Client: The target is the [NiFe]-hydrogenase assembly chaperone HybE from Methylocystis echinoides.

Target sequence: MNDDAARAIGAQLAEIYRRIWTVSMRDVPICNAALEVEAVGFRAYGRAAVGIVLTPWFMNLVIVDSVRESNLPAGIGAMTSVALPAGEVECVGAWLDGFGLLRACSLFSPMFDFAEMAVARTVAEEAMKALFVRPPGSESPDSPAGVGRRALLTGRLRHDEEILS

Starting minibinder: MSEAKKIAAEKLDELLEELKENNMTKEEQRDLVIEVMLEIREELKDSPEGQRILRQIMNYVLQRYAQGDFNKELVEDILKVFLGR

Co-folded model of the target and the binder:
């Protein structure tokens, strides 16, 4: 896995979720129509691609292994911990038609807290930055300026438009 | 099992029985699944563990739902994956 391959995986996921949005989800009331589908910050990390997929109905951290075993359905619904520079995140295995097996950690489900796409994108960008910062030894668990590292690791995100604006 | 998980499991068991017992259209099943998820989310709003579990469950629901899955099999999977059932 290299960064070009990881970006291509992000683009592929965005294309698939964009098609789902236009075909299946546009009239579903839980969707936030102010938002679009976007892949954010996909990069190589070890043997995997790691990035965020932003949609009108959820924002997910996604991990895609270099080998996607389509004949291992036991991976669907499997809960695993994934080690990132900032710490471990709990992910659930999922199957995506036209793609295969991936692992996802929910950052937001649903997306009602976002008034506009630019805010959602900024939150996703800041989340990727925070996940790839190795904490110094006794680092403070909270930052007044952004998404708390501890909240990301526990699957909680502090989202506030005042923090972003 | 935690209290938050017990509450979620009870609501999902009721949903599962409703999906089995009713002759609903796909649109009606879709609306019922989402309605019940939002009800559980509201009931657990003051429980930090409940909020975390429900975000994960809602995300799984939306992932499957977006691909046309909003039936009893989805509910059975949620009970198994997140609630130990």
């Amino acid at each position: 896995m290299n960064d070009d391959a990881a970006r291509a995986i992000g683009a592929q996921l965005a294309e698939i979720y964009r098609r789902i949005w236009t075909v299946s989800m546009r009239d579903v009331p839980i969707c936030n129509a102010a938002l679009e589908v976007e892949a954010v910050g996909f990069r190589a990390y070890g043997r995997a691609a790691v990035g965020i997929v932003l949609t009108p109905w959820f924002m997910n951290l996604v991990i895609v292994d270099s080998v996607r075993e389509s004949n291992l359905p036991a991976g669907i619904g499997a809960m695993t911990s994934v080690a990132l520079p900032a710490g471990e995140v709990e992910c659930v295995g999922a199957w995506l038609d036209g793609f295969g097996l991936l692992r996802a950690c929910s950052l937001f489900s649903p997306m009602f807290d976002f008034a506009e796409m630019a805010v959602a994108r900024t939150v996703a960008e800041e989340a990727m930055k925070a996940l790839f910062v190795r904490p110094p030894g006794s680092e403070s668990p909270d930052s007044p300026a952004g998404v708390g590292r501890r909240a990301l690791l526990t699957g909680r995100l502090r989202h506030d438009e005042e923090i972003l604006s | 099992m935690s209290e938050a998980k017990k509450i979620a499991a009870e609501k999902l068991d009721e949903l599962l029985e409703e999906l089995k017992e009713n002759n609903m259209t796909k649109e009606e099943q879709r609306d019922l699944v989402i309605e019940v998820m939002l009800e559980i989310r509201e009931e657990l709003k003051d429980s930090p563990e409940g909020q975390r579990i429900l975000r994960q469950i809602m995300n799984y629901v939306l992932q499957r739902y977006a691909q046309g899955d909003f039936n009893k099999e989805l509910v059975e999977d949620i009970l198994k994956v997140f609630l130990g059932r």

Consultant: Every structure and every effect on binding here is a computational prediction, not a measurement.

Client: The first step is L54I in binder helix 3, where the leucine has no steady target contact. Is it affinity-enhancing, affinity-reducing or affinity-neutral?

Consultant: Affinity-enhancing in the prediction, so it becomes the baseline. I54 has no steady contact either, but binder M58 now rests against target P110. The effect may be indirect.

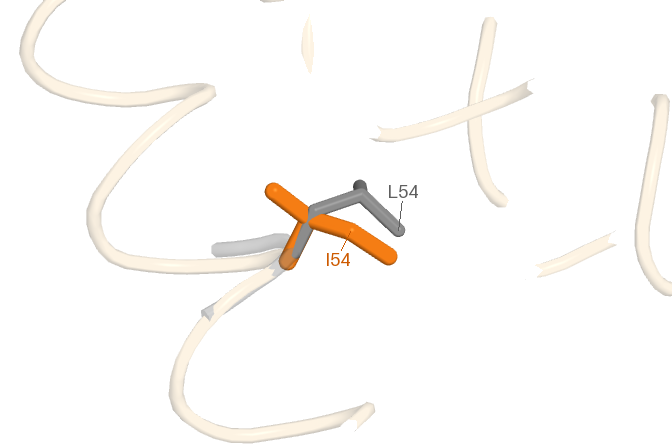
L54I, with the old side chain gray and the new one orange; target residues, blue in close-ups, are too distant to appear here. The close-ups each come from a single predicted structure, whose polar contacts are dashed; the text goes by what most predictions agree on, which may be fewer bonds.

Client: Binder Q67, in helix 3, hydrogen-bonds to the backbone of target W95 and D97 and lies against L96. Is Q67K neutral for binding?

Consultant: No, it is predicted to be detrimental. Lysine only grazes W95 and D97, and binder Q63 loses its bond to target Y17. Contacts gained elsewhere apparently cannot replace an amide that pairs with the backbone.

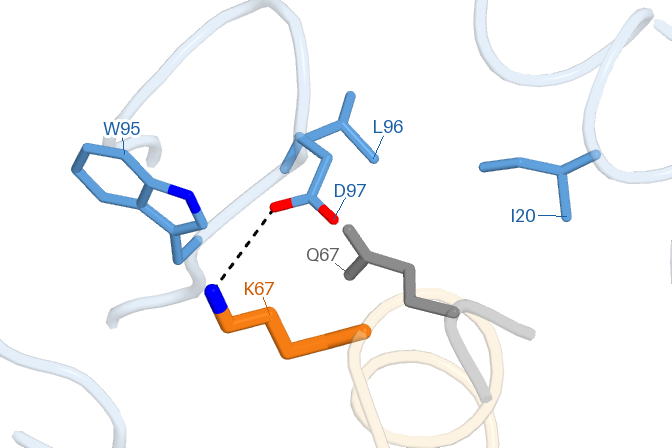
Q67K beside target I20, W95, L96 and D97.

Client: Binder L62, in helix 3, sits against target I30, W57 and F58. Does L62W gain or lose affinity?

Consultant: It loses predicted affinity. Tryptophan keeps I30 and W57 and bonds to target S109, but gives up F58, while binder N59 loses its own S109 bond. The large ring probably crowds its neighbours.

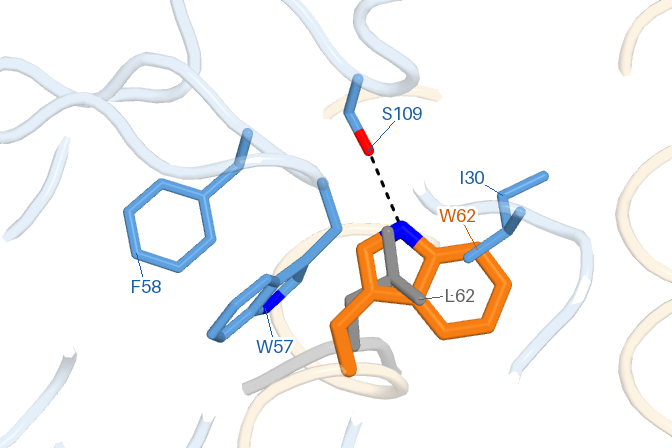
L62W among target I30, W57, F58 and S109.

Client: Binder M58, in helix 3, touches target S109 and P110. Is M58F predicted to be the better binder?

Consultant: No, far worse. Phenylalanine keeps both contacts and adds target I30, yet binder N59 again loses its S109 bond. A rigid ring may fit less well than flexible methionine.

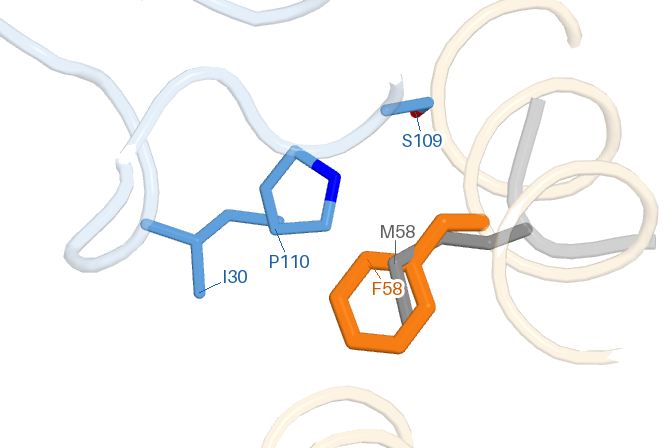
M58F with target I30, S109 and P110.

Client: Binder F82, in helix 4, leans on target V92. Say we introduce F82T: gain, loss or no real change?

Consultant: A large predicted loss. Threonine makes no steady contact, and the bonds from binder R55 and Q63 to target S106 and Y17 disappear. It is probably too short and polar to cover this hydrophobic spot.

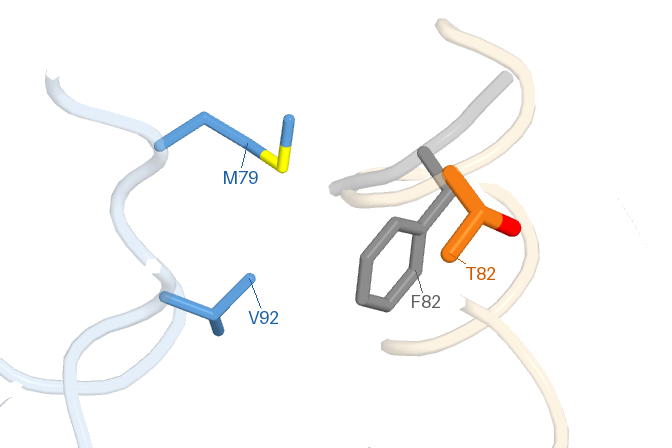
F82T near target M79 and V92.

Client: How would you categorise M58F/Y60F? In binder helix 3, M58 meets target S109 and P110, while Y60 meets target G77 and V92.

Consultant: Strongly affinity-reducing, as modelled. F58 adds target I30, F60 only brushes G77, and binder N59 loses its S109 bond. M58F already fares very poorly alone, so the share of Y60F is unclear.

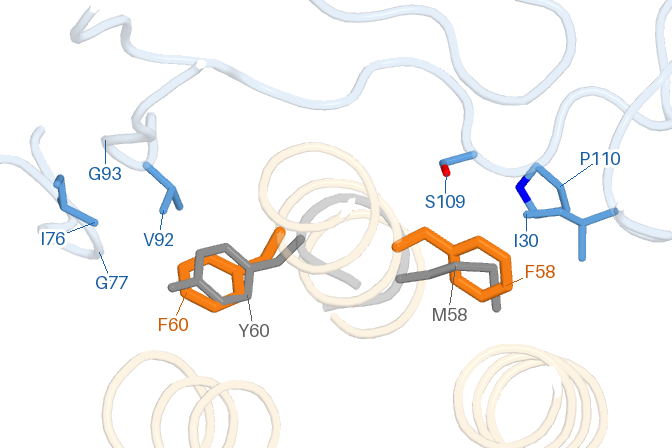
M58F/Y60F with target residues including I30, G77, V92, S109 and P110.

Client: Binder A66, in helix 3, nestles against target M25 and W57. Is A66E a neutral replacement?

Consultant: No, it is computed to be detrimental. Glutamate bonds to W57 and reaches target Y17 and I20, but leaves M25, and binder Q63 loses its Y17 bond. This largely hydrophobic site likely prefers something small and uncharged.

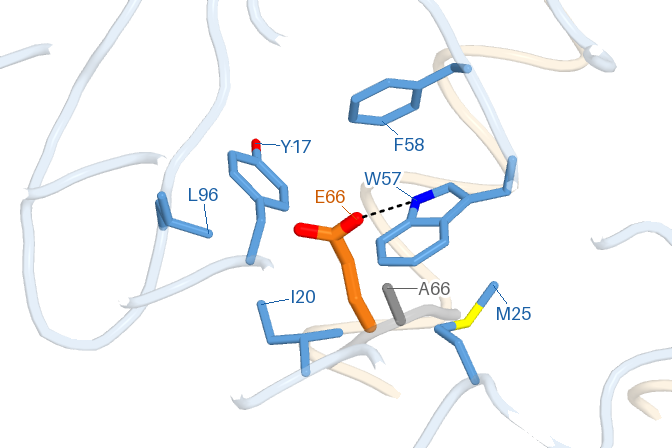
A66E amid target Y17, I20, M25 and W57.

Client: Binder R55, in helix 3, touches target S106 and bonds to its backbone, close to the like-charged target R156. Binder F82 contacts target V92. Does R55K/F82G gain or lose affinity?

Consultant: It is predicted to lose a great deal. The binder cannot be placed reliably, so its new contacts are unknown. Removing the F82 ring plausibly contributes, given F82T, but this step does not separate the replacements.

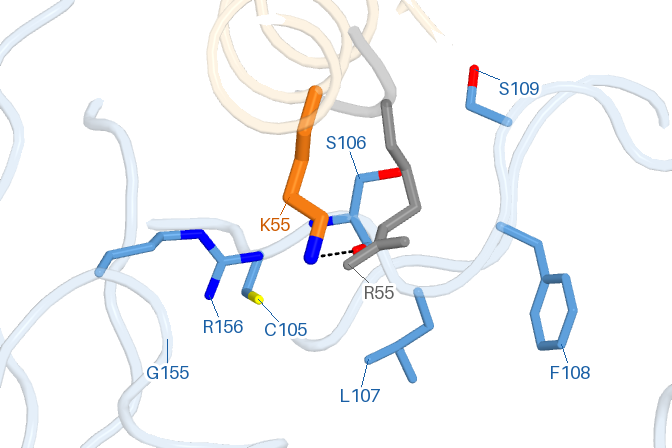
R55K with target S106, L107, F108, G155 and R156.

Client: Binder R52, in helix 3, only skims target E90 and R156. Is R52N predicted to bind better?

Consultant: Yes, predicted better, and it joins L54I in the baseline. Asparagine lightly touches target G155, and binder R55 now settles against R156. Removing a positive charge near that target arginine may ease repulsion.

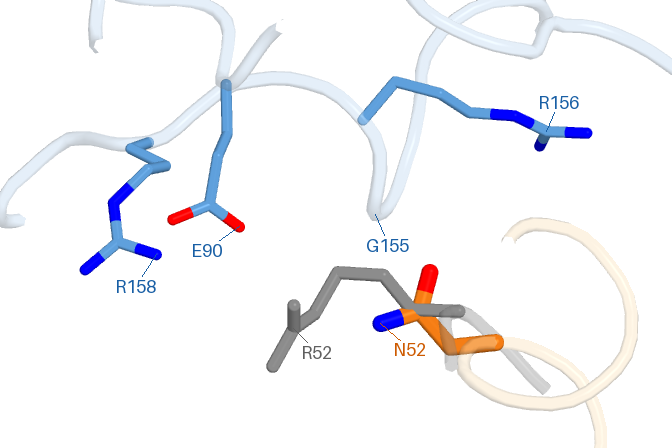
R52N near target E90, G155, R156 and R158.

Client: So binder R55 now lies against target R156 while bonding to the S106 backbone. Suppose we introduce R55Y: gain, loss or no real change?

Consultant: A large loss is expected. Tyrosine makes only glancing contact with target S106 through S109, D113 and R156. The stiff ring seems unable to reproduce arginine's backbone bond.

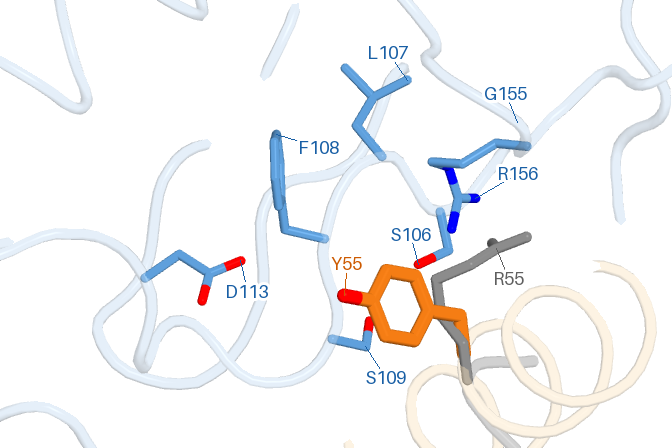
R55Y beside target S106 through S109, D113 and R156.

Client: Binder Q67 still bonds to the backbone of target W95 and D97 and touches L96. Which category fits Q67P?

Consultant: Sharply affinity-reducing in the prediction, with no dependable bound arrangement. Proline lacks the side-chain amide and probably also distorts helix 3.

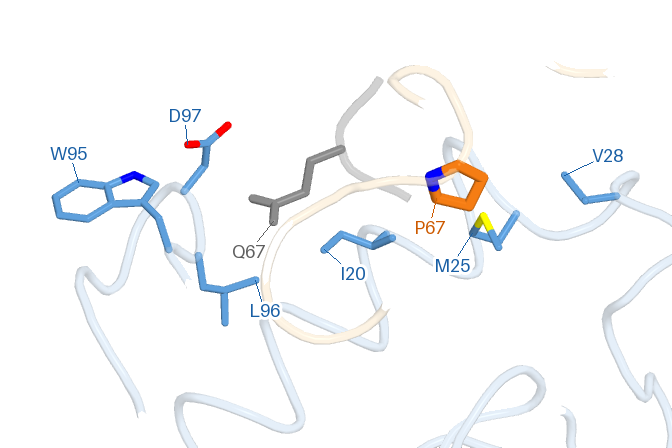
Q67P laid onto the earlier design's pose, with target W95, L96 and D97 among the residues shown.

Client: Binder R41, in helix 2, rests on target P110 and F112. Is R41F neutral for binding?

Consultant: No, it is modelled as detrimental. Phenylalanine finds no steady contact, and the binder shifts. Its L12 and L16 reach target M79 and G77, while its I34 and L38 leave target I30 and F112. Arginine's long chain may help keep helix 2 seated.

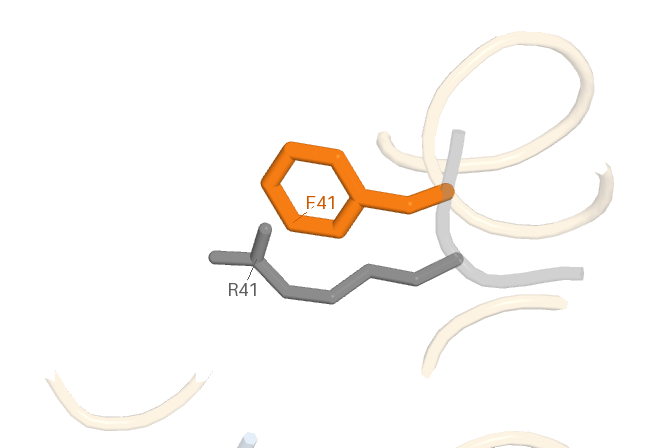
R41F, with the old binder laid onto the new pose and no target residue near enough to draw.

Client: Binder N59, in helix 3, hydrogen-bonds to target N60 and S109 and touches S106. Does N59L gain or lose affinity against the baseline?

Consultant: It loses heavily in predicted affinity, and no trustworthy placement emerges. Leucine is similar in size but cannot form those bonds, which suggests this site needs a polar partner.

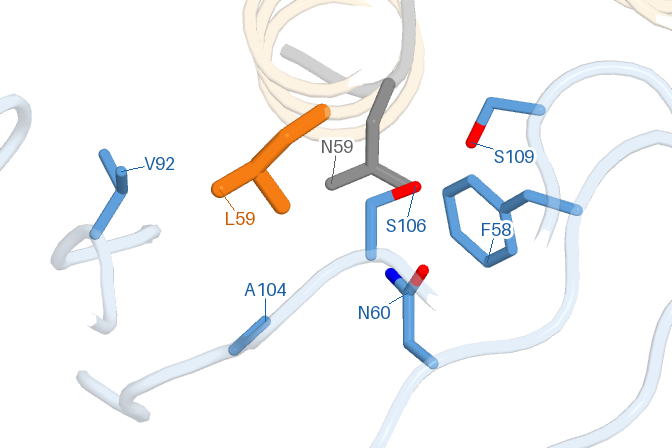
N59L laid onto the earlier design's pose, near target F58, N60, S106 and S109.

Client: Binder R55 bonds to the target backbone at S106, and binder Q67 does so at W95 and D97. Is R55Q/Q67N predicted to be the better binder?

Consultant: No, far worse. Q55 bonds to target S106, L107 and R156, while N67 keeps W95 but loses L96 and D97. Binder A66 also leaves target M25. The shorter amide at 67 may lack reach, but neither replacement is isolated, and with new bonds forming too, the contacts do not readily explain so large a drop.

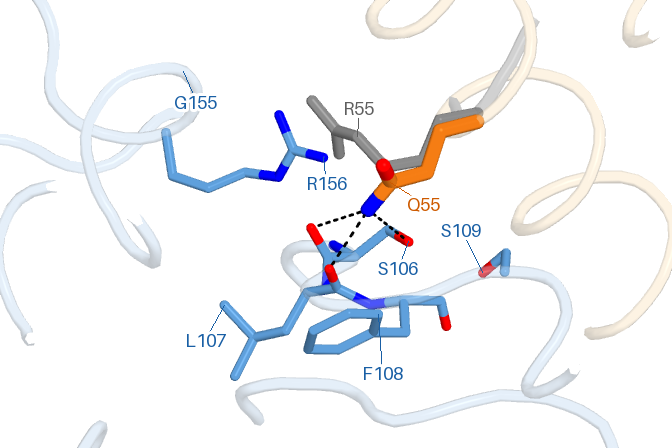
R55Q with target S106, L107, F108, S109 and R156.

Client: Binder V61, in helix 3, has no steady target contact, and V81, in helix 4, touches target G77 and M79. Say we introduce V61A/V81I: gain, loss or no real change?

Consultant: A predicted gain, and both enter the baseline. A61 still has no steady contact, and I81 keeps the same partners. Isoleucine might fill that patch better, but the contacts do not explain the gain, and neither replacement can be credited alone.

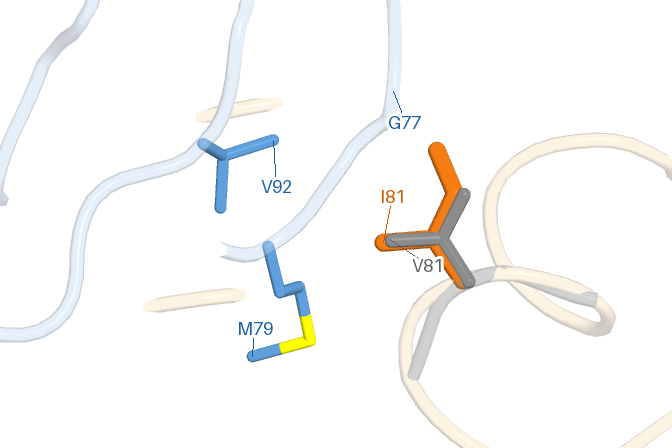
V81I beside target G77, M79 and V92.

Client: Which design is best overall?

Consultant: The one carrying R52N/L54I/V61A/V81I. It is predicted to bind far better than the start, with a confidently modelled interface.

Its sequence: MSEAKKIAAEKLDELLEELKENNMTKEEQRDLVIEVMLEIREELKDSPEGQNIIRQIMNYALQRYAQGDFNKELVEDILKIFLGR

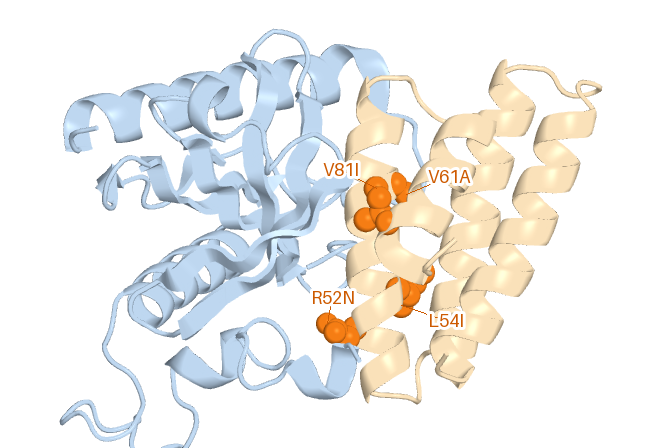
The whole final complex, with the target pale blue, the binder pale orange and the side chains that differ from the start as orange spheres.

Client: What does this target want from a binder?

Consultant: The predictions favor an interface carried by helix 3, with polar side chains of suitable length. Binder N59 bonds to target N60 and S109, and binder Q63 to target Y17. Binder R55 and Q67 reach the target backbone, the former at S106 and G155, the latter at W95 and D97.

Around these, they favor hydrophobic side chains matched to the space: on the binder, flexible M58, medium-sized L62 and small A66, facing target P110, I30, W57 and M25. Flanking support comes from the binder's long R41 against target P110 and F112, its aromatic F82 against target V92, and its aliphatic residue 81 against target G77 and M79.

They disfavor aromatic rings at binder positions 41, 55, 58 and 62, glutamate at 66, a small residue at 82, and loss of the amides at 59 and 67. The predicted gains come from modest changes at the edge of the interface or away from it, including less positive charge near target R156, with the central hydrogen bonds left intact.